Researcher: The target is a HicB-like antitoxin domain-containing protein from Chloroflexota: MSKLVIPVEIEPLEEGGYLAACDAIQGCHAEGETVAEALENLEDVARILLELRREDGLPFPENLQPLEPGAVIKAQLVVTVAE

The starting nanobody, numbered sequentially along its chain, is: EVQLVESGGGVVQPGGSLRLSCAASGFTFSRHNMYWYRQAAGIERELIASITASGITWYVKSVKGRFTISRDNSENTMYLQMNSLRAEDTGLYYCAKLTVDRQDGPDDDGPARMYWGQGTLVTVSS

Folding the sequences together gives this model.
């Protein structure tokens, strides 16, 4: 099993919830009620799409990075606080 | 059981239009990303369009501006409107759904994977 780091953008949706997307992988989008759920769903979507490309004999997109020892993954969270 | 049934394929002249439908059953359609793939003879399947549960769309460059993906959650149906058809659009068109491990509901399918319909044939020829 190999580990890949994929670039992700997350945006809130007007009707509520969040859209996570990885433009490096065609069709790689997922939604969730929270940022965490959207990311969890996106991870599964990305894995399935990449595994399908491998099954079809297609190369992975070249801008995906393997997870290196000592790597730091930076992230941001959305926090709701009472007023 | 997940079932995806495509329809609307046929023979059409270059420049013509077709509308494909994908009738879905066996899962909560409104919660899933849906995909259109196509496969020409001797070529690997090509993802051409996708639509999220909330209606956000993506298209491969070769069809953008000519094809429109849409969904009607009340009818459990996804559509592909294909305009300005070209000979290179000829192929077998599949709808697909992607299920993730954390799908809700007792009737959702098994492990996370892509599920495929049977395909509908589109032929663009003079």
């Amino acid at each position: 099993m190999s580990k890949l780091v994929i670039p992700v953008e997350i945006e809130p949706l007007e009707e509520g919830g969040y859209l996570a997307a990885c433009d490096a992988i065609q069709g790689c989008h997922a939604e969730g009620e929270t940022v965490a759920e959207a990311l969890e769903n996106l991870e599964d979507v990305a894995r399935i799409l990449l595994e399908l490309r491998r099954e079809d004999g297609l190369p992975f997109p070249e801008n995906l990075q393997p997870l290196e020892p000592g790597a730091v993954i930076k992230a941001q969270l959305v926090v709701t606080v009472a007023e | 059981e997940v079932q995806l049934v495509e329809s609307g394929g046929g023979v059409v002249q270059p420049g013509g239009s077709l509308r494909l439908s994908c009738a879905a059953s066996g899962f909560t359609f409104s919660r899933h990303n849906m995909y259109w793939y196509r496969q020409a003879a001797g070529i690997e399947r090509e993802l051409i369009a996708s639509i999220t549960a909330s209606g956000i769309t993506w298209y491969v460059k070769s069809v953008k501006g000519r094809f429109t993906i849409s969904r009607d959650n009340s009818e459990n149906t996804m559509y592909l409107q294909m305009n300005s058809l070209r000979a290179e659009d000829t192929g077998l068109y599949y709808c697909a759904k992607l299920t993730v491990d954390r799908q809700d509901g007792p009737d959702d399918d098994g492990p996370a994977r892509m599920y495929w319909g049977q395909g509908t044939l589109v032929t663009v020829s003079s």

Modeller: None of these binders has been made or tested, so every structure and outcome is a prediction.

Researcher: Which way does p.Tyr35Thr/p.Leu98Phe in the binder shift affinity?

Modeller: Downward; predicted affinity drops. Binder Tyr35, in CDR1, hydrogen-bonds to the backbone of target Gly27, whereas the shorter threonine finds no lasting partner. In CDR3, Phe98 keeps leucine's contacts with the target's helical Val45 and Ile48 and adds Leu49. That extra contact does not rescue the pair, though either swap could be responsible.

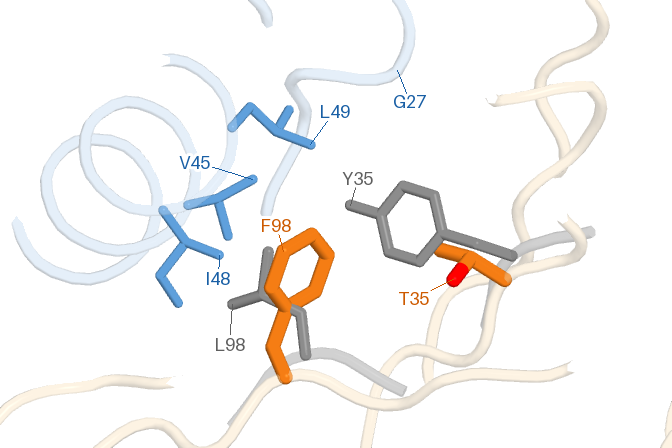
The p.Tyr35Thr/p.Leu98Phe swaps, with old side chains gray, new ones orange, and target Gly27, Val45, Ile48 and Leu49 blue. Dashes in these pictures mark polar contacts in a single prediction; the description keeps to bonds found in a majority of the models.

Researcher: True or false: p.Tyr35Asn/p.Leu98Asp would boost affinity over the starting design.

Modeller: False; computed affinity falls sharply, and the variant has no reliable docked position. Binder Leu98 lies against target Val45 and Ile48, so aspartate would bring a charge onto a hydrophobic patch. The cost of stripping water from it may compound the removal of the binder's Tyr35 ring.

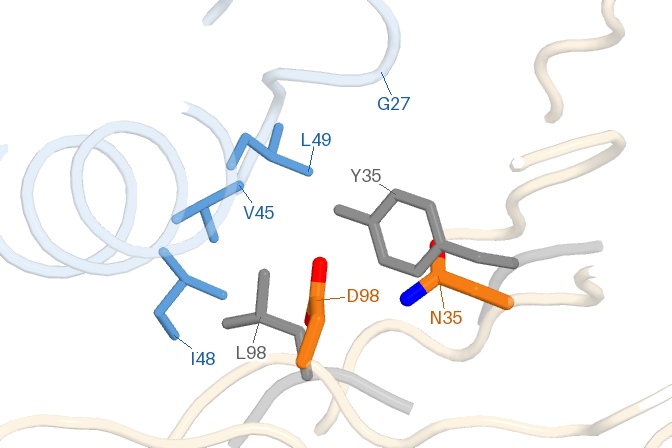
The p.Tyr35Asn/p.Leu98Asp swaps with target Gly27, Val45, Ile48 and Leu49.

Researcher: If we introduce p.Tyr35Met/p.Ala53His, should the binder improve?

Modeller: No, expect a decline. His53 in CDR2 gains a hydrogen bond to target Glu31, but binder Met35 only grazes target Gly27. The binder's Asn33 and Thr52 also lose contacts with target His29, and its Leu47 leaves target Gln26. One new bond seems too little to offset that wider loosening.

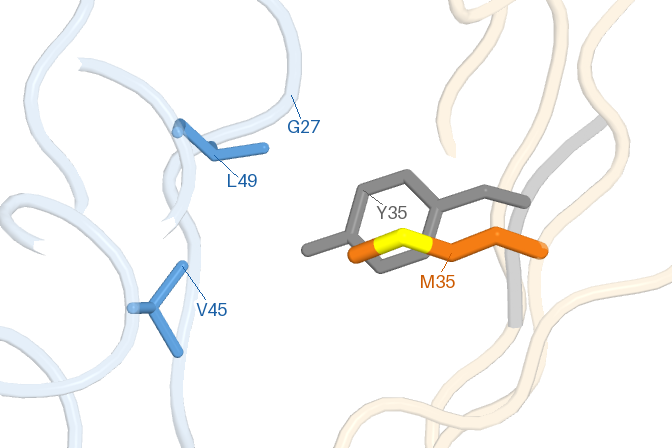
The p.Tyr35Met swap with target Gly27, Val45 and Leu49.

Researcher: Is it correct that p.Thr52Arg/p.Ile56Trp outperforms the starting design?

Modeller: No, it is predicted to underperform badly, with no dependable placement on the target. Binder Thr52 fits against target His29 and hydrogen-bonds to target Glu31, while binder Ile56 covers target Leu19. Both replacements are much larger, so crowding against these strands is plausible, even though arginine complements glutamate's charge.

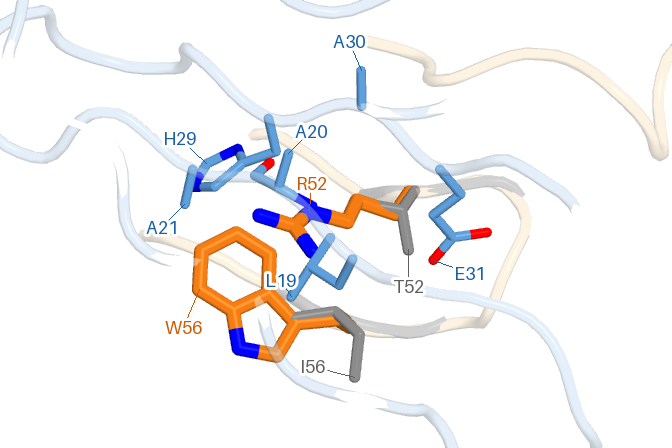
The p.Thr52Arg/p.Ile56Trp variant laid onto the earlier pose, with target Leu19, His29 and Glu31.

Researcher: Predict how p.Tyr35Val/p.Ser50His shifts affinity.

Modeller: Steeply downward, in the prediction, and the binding arrangement becomes uncertain. Valine cannot supply the hydrogen bond from binder Tyr35 to target Gly27. Binder Ser50 sits just at the edge of target Gly27 and His29, where a histidine ring may lack room.

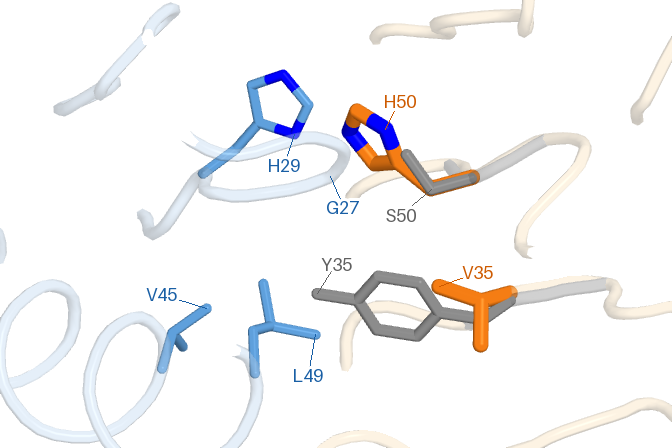
The p.Tyr35Val/p.Ser50His variant laid onto the earlier pose, with target Gly27 and His29.

Researcher: True or false: p.Asn33Arg/p.Arg102Gln would strengthen binding.

Modeller: False; expect much weaker binding, with no trustworthy complex to inspect. In the starting design, binder Asn33 hydrogen-bonds to the backbone of target His29, and binder Arg102 rests against target Glu40. A backbone bond demands close geometry, which a long arginine may spoil, while glutamine removes a positive charge near an acidic surface.

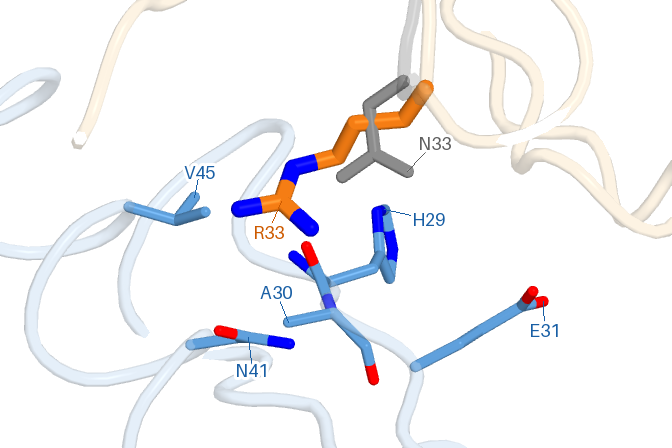
The p.Asn33Arg swap laid onto the earlier pose, with target His29, Ala30 and Glu31.

Researcher: Should we expect improvement from p.Asn33His/p.Trp58Ser?

Modeller: No, expect a large decline, again without a settled binding position. This variant replaces the amide that bonds to target His29 and removes the broad CDR2 ring lying against target Gln26. Either loss could matter. The starting design remains the current lead.

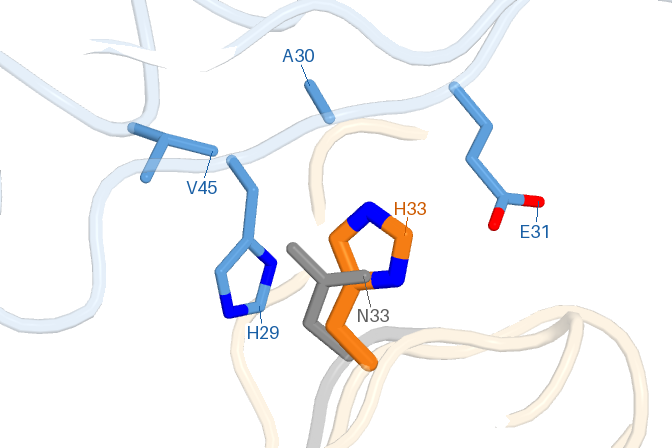
The p.Asn33His swap with target His29, Ala30, Glu31 and Val45.

Researcher: Is it correct to say p.Leu98Ile/p.Asp104Arg outperforms the current lead?

Modeller: Yes, it is predicted to, and both swaps carry forward. Binder Ile98 keeps leucine's contacts with target Val45 and Ile48. Binder Asp104 has no stable partner, but arginine there forms salt bridges with target Glu40 and Asp44 and a hydrogen bond to target Asn41. Binder Arg102 also gains target Gly16 and Glu31, although the binder's Tyr35 bond and Leu47 contact lapse. Reversing a charge beside an acidic helix is a plausible explanation, but neither swap is isolated.

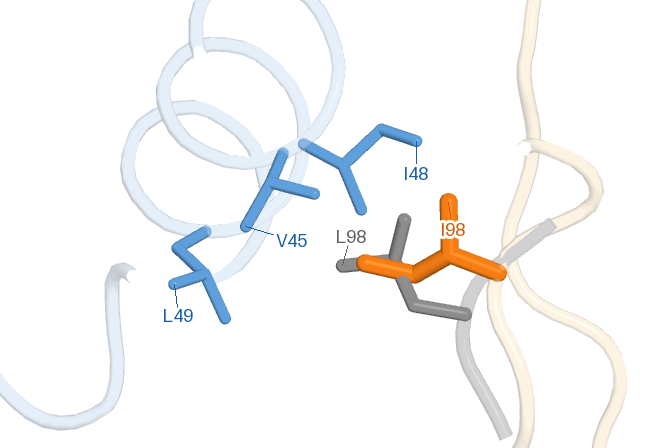
The p.Leu98Ile swap with target Val45, Ile48 and Leu49.

Researcher: In which direction does p.Tyr35Lys/p.Asp101Gly move affinity from there?

Modeller: Downward; modelled affinity drops. Binder Lys35 restores the hydrogen bond to target Gly27, and the backbone of binder Gly101 bonds to target Asp44, but binder Arg102 loses target Gly16 and Glu31. Recovering the bond is not enough, which suggests that tyrosine's bulk may matter more than its hydroxyl.

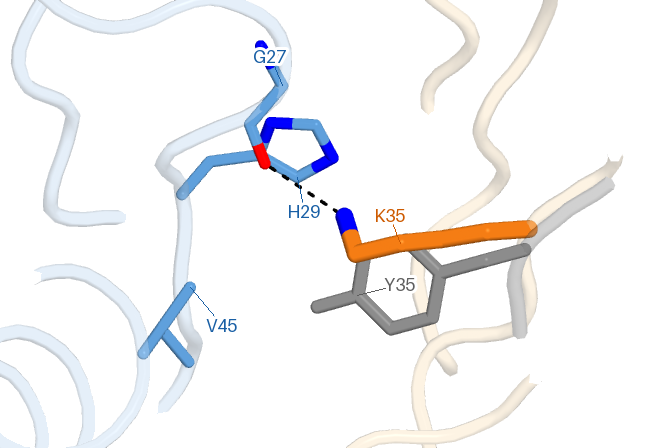
The p.Tyr35Lys swap with target Gly27, His29 and Val45.

Researcher: True or false: p.Ala53Arg/p.Ile98Gln would raise affinity.

Modeller: False; predicted affinity plunges, and no convincing docking emerges. Glutamine would put a polar amide where binder Ile98 meets the hydrophobic target Val45 and Ile48. Arginine also adds bulk where binder Ala53 only brushes target Glu31, so the blame may be shared.

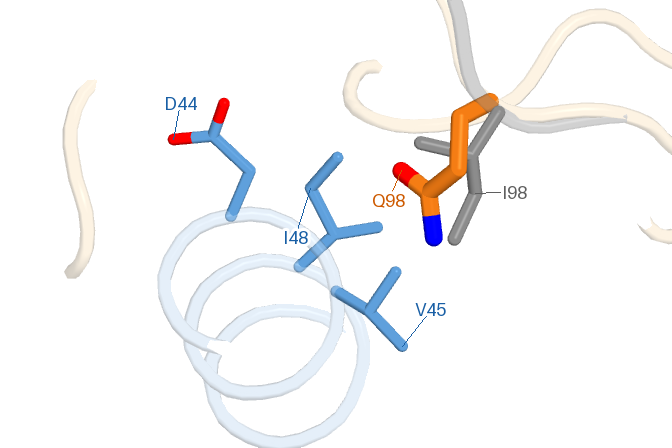
The p.Ile98Gln swap laid onto the earlier pose, with target Asp44, Val45 and Ile48.

Researcher: If we introduce p.Ser54Lys/p.Ile56Trp, should binding improve?

Modeller: No, expect no meaningful change, so the current lead stays. Binder Lys54 gives up serine's side-chain bond to target Glu31 but keeps the backbone one, adding a hydrogen bond to target Gly16 and a salt bridge to target Glu33. Binder Trp56 spans target Leu19 and His29. Meanwhile, binder Arg102 loses target Gly16 and Glu31, so gains and losses may cancel. Tryptophan's acceptance here points to Arg52 as the likelier problem in the earlier pairing.

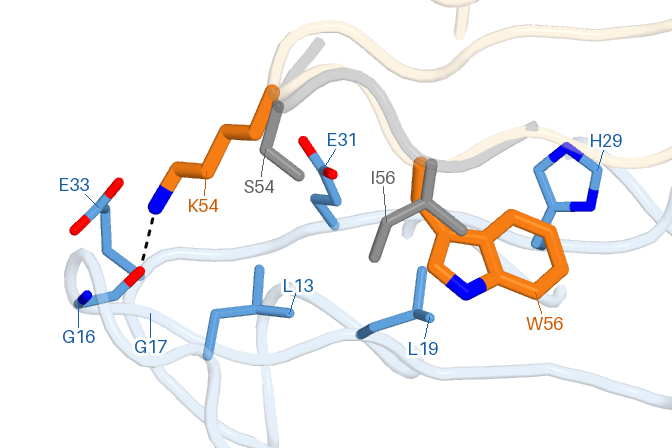
The p.Ser54Lys/p.Ile56Trp swaps with target Gly16, Leu19, His29, Glu31 and Glu33.

Researcher: Does p.Ile56Val/p.Arg102Lys outperform the current lead?

Modeller: No, predicted performance is on par, and neither swap is kept. Binder Val56 still reaches target Leu19. Binder Lys102 lies against target Glu40, abandoning arginine's contacts, including salt bridges with target Glu31 and Glu33. New contacts elsewhere, with target Gln26, Asp44 and Leu49, may compensate.

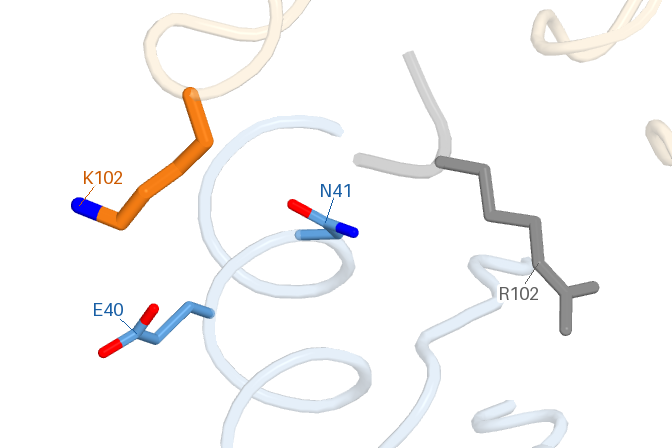
The p.Arg102Lys swap with target Glu40 and Asn41, the old binder laid onto the new pose.

Researcher: Predict the direction in which p.Asp101Arg/p.Ala112Leu shifts affinity.

Modeller: Upward; affinity is expected to rise, and this becomes the current lead. Binder Asp101 only skims target Asn41, whereas arginine forms salt bridges with target Glu43 and Asp44 and bonds to the latter through its backbone. Binder Leu112 makes only glancing contact, losing alanine's packing against target Asp44 and backbone bond to target Arg47. Binder Arg102 shifts from target Glu31 to Glu37, and binder Ile98 gains target Leu49. Better charge matching probably helps, though the swaps come together.

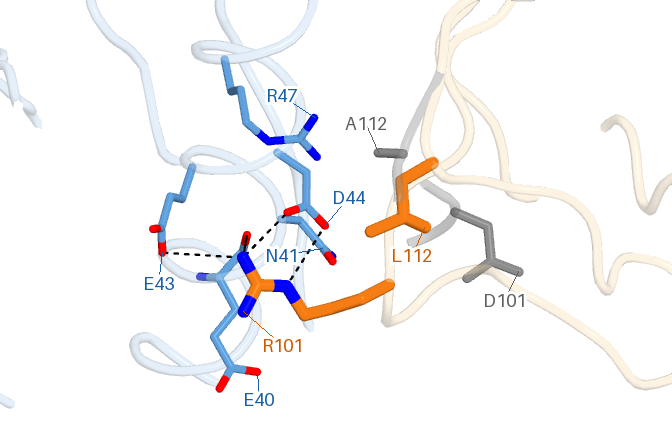
The p.Asp101Arg/p.Ala112Leu swaps with target Glu43, Asp44 and Arg47, the old binder laid onto the new pose.

Researcher: True or false: p.Ala53Lys/p.Ser54Arg would boost affinity.

Modeller: False; computed affinity goes down. Binder Lys53 settles against target Glu31, and binder Arg54 trades serine's hydrogen bonds there for salt bridges to target Glu31 and Glu33, also reaching target Leu13 and Gly16. Binder Arg45 loses its packing against target Asp56. These contacts do not clearly explain the decline, but extra salt bridges are no guarantee of improvement.

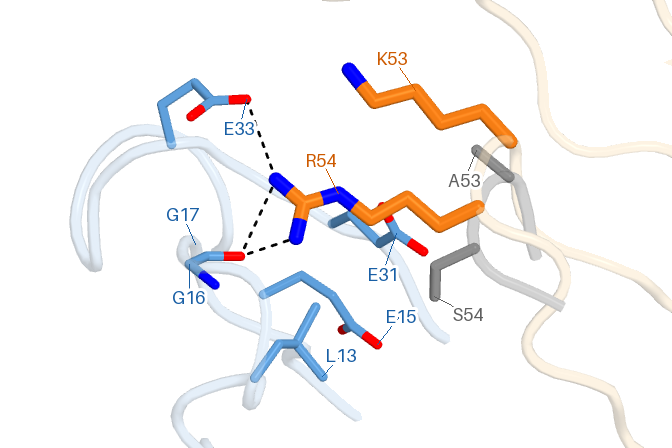
The p.Ala53Lys/p.Ser54Arg swaps with target Leu13, Gly16, Glu31 and Glu33.

Researcher: Would p.Ser50Ile/p.Ile56Met improve the binder?

Modeller: No, expect a steep decline. Binder Met56 retains target Leu19, while binder Ile50 presses against target Gly27, which serine hardly reaches. Binder Thr52 loses target His29, and binder Trp58 loses target Gly27. Since position 56 accepts other sizes, the likelier cause is a branched side chain at 50 displacing its neighbours.

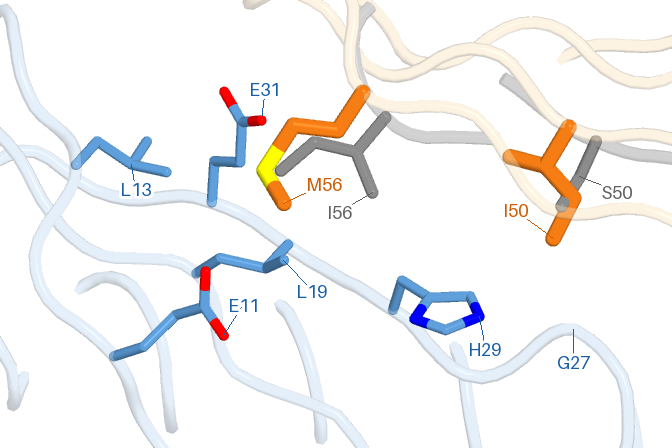
The p.Ser50Ile/p.Ile56Met swaps with target Leu19, Gly27 and His29.

Researcher: Is it correct that p.Trp58Asn/p.Met114Val outperforms the current lead?

Modeller: No, it is predicted to fall far short. Binder Asn58 hydrogen-bonds to target Gln26 and Gly27 in place of tryptophan's packing. Binder Val114 still meets target Leu52, but binder Tyr37 no longer does. Small polar contacts may be a poor substitute for a broad aromatic surface, and the shorter valine may also loosen the hydrophobic cluster.

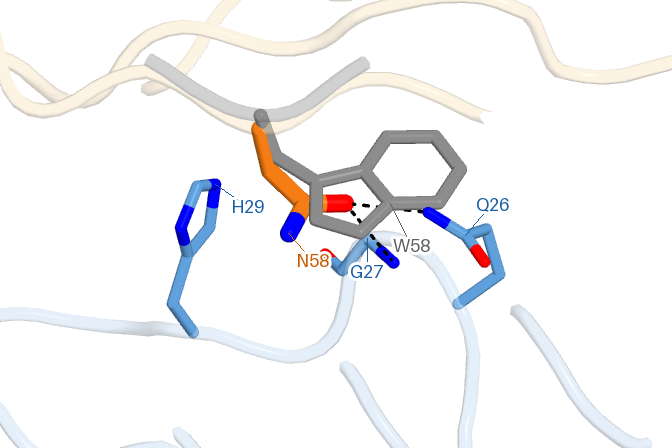
The p.Trp58Asn swap with target Gln26, Gly27 and His29.

Researcher: Which way does p.Ala53Pro/p.Leu112Pro shift affinity?

Modeller: Upward; predicted affinity rises, and both swaps are kept. Binder Pro53, like alanine, only brushes target Glu31. Binder Pro112 sits more closely against target Asp44 than leucine does, and binder Met114 gains target Ile48, while binder Arg102 loses target Asn41. Proline restricts the backbone, so either swap may steady its loop, though the contacts alone cannot establish that.

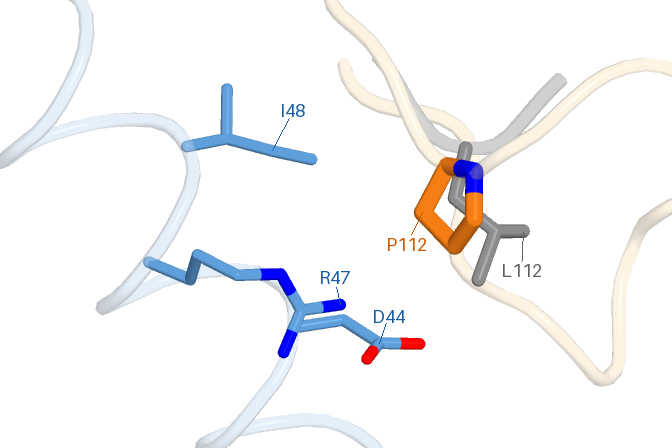
The p.Leu112Pro swap with target Asp44, Arg47 and Ile48.

Researcher: Which design ranks best overall?

Modeller: The one carrying p.Ala53Pro/p.Leu98Ile/p.Asp101Arg/p.Asp104Arg/p.Ala112Pro, which has a confidently modelled interface and is predicted to bind far better than the start. Its sequence is: EVQLVESGGGVVQPGGSLRLSCAASGFTFSRHNMYWYRQAAGIERELIASITPSGITWYVKSVKGRFTISRDNSENTMYLQMNSLRAEDTGLYYCAKITVRRQRGPDDDGPPRMYWGQGTLVTVSS

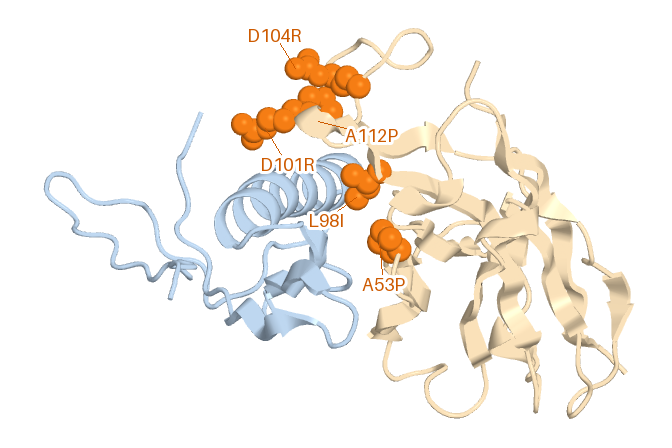
The whole final complex, with the target pale blue, the binder pale orange and side chains that differ from the start as orange spheres.

Researcher: What does this target want from a binder?

Modeller: Along the target's helical surface, the predictions favor hydrophobic packing bordered by positive charge. Binder Ile98 covers target Val45, Ile48 and Leu49, while binder Tyr37, Met114 and Trp116 gather around target Leu52. Binder Arg101 and Arg102 pair with target Glu40, Glu43 and Asp44, and framework Arg45 with target Glu55 and Asp56. Binder Arg104 arrives in an improved variant, though its salt bridges are not among the final contacts.

At the target's strands and adjoining loop, they favor small polar side chains at binder positions 33, 50, 52 and 54, bonding to target His29 and Glu31, with binder Trp58 over target Gln26 and Gly27. Binder position 56 accepts hydrophobic residues of different sizes, and prolines at 53 and 112 are favored as a pair.

Because every swap comes paired, the warnings are inferences. The predictions argue against polar residues at binder position 98, larger ones at 33, 50 or 52, replacing Tyr35 or Trp58, and placing positive charges at both 53 and 54.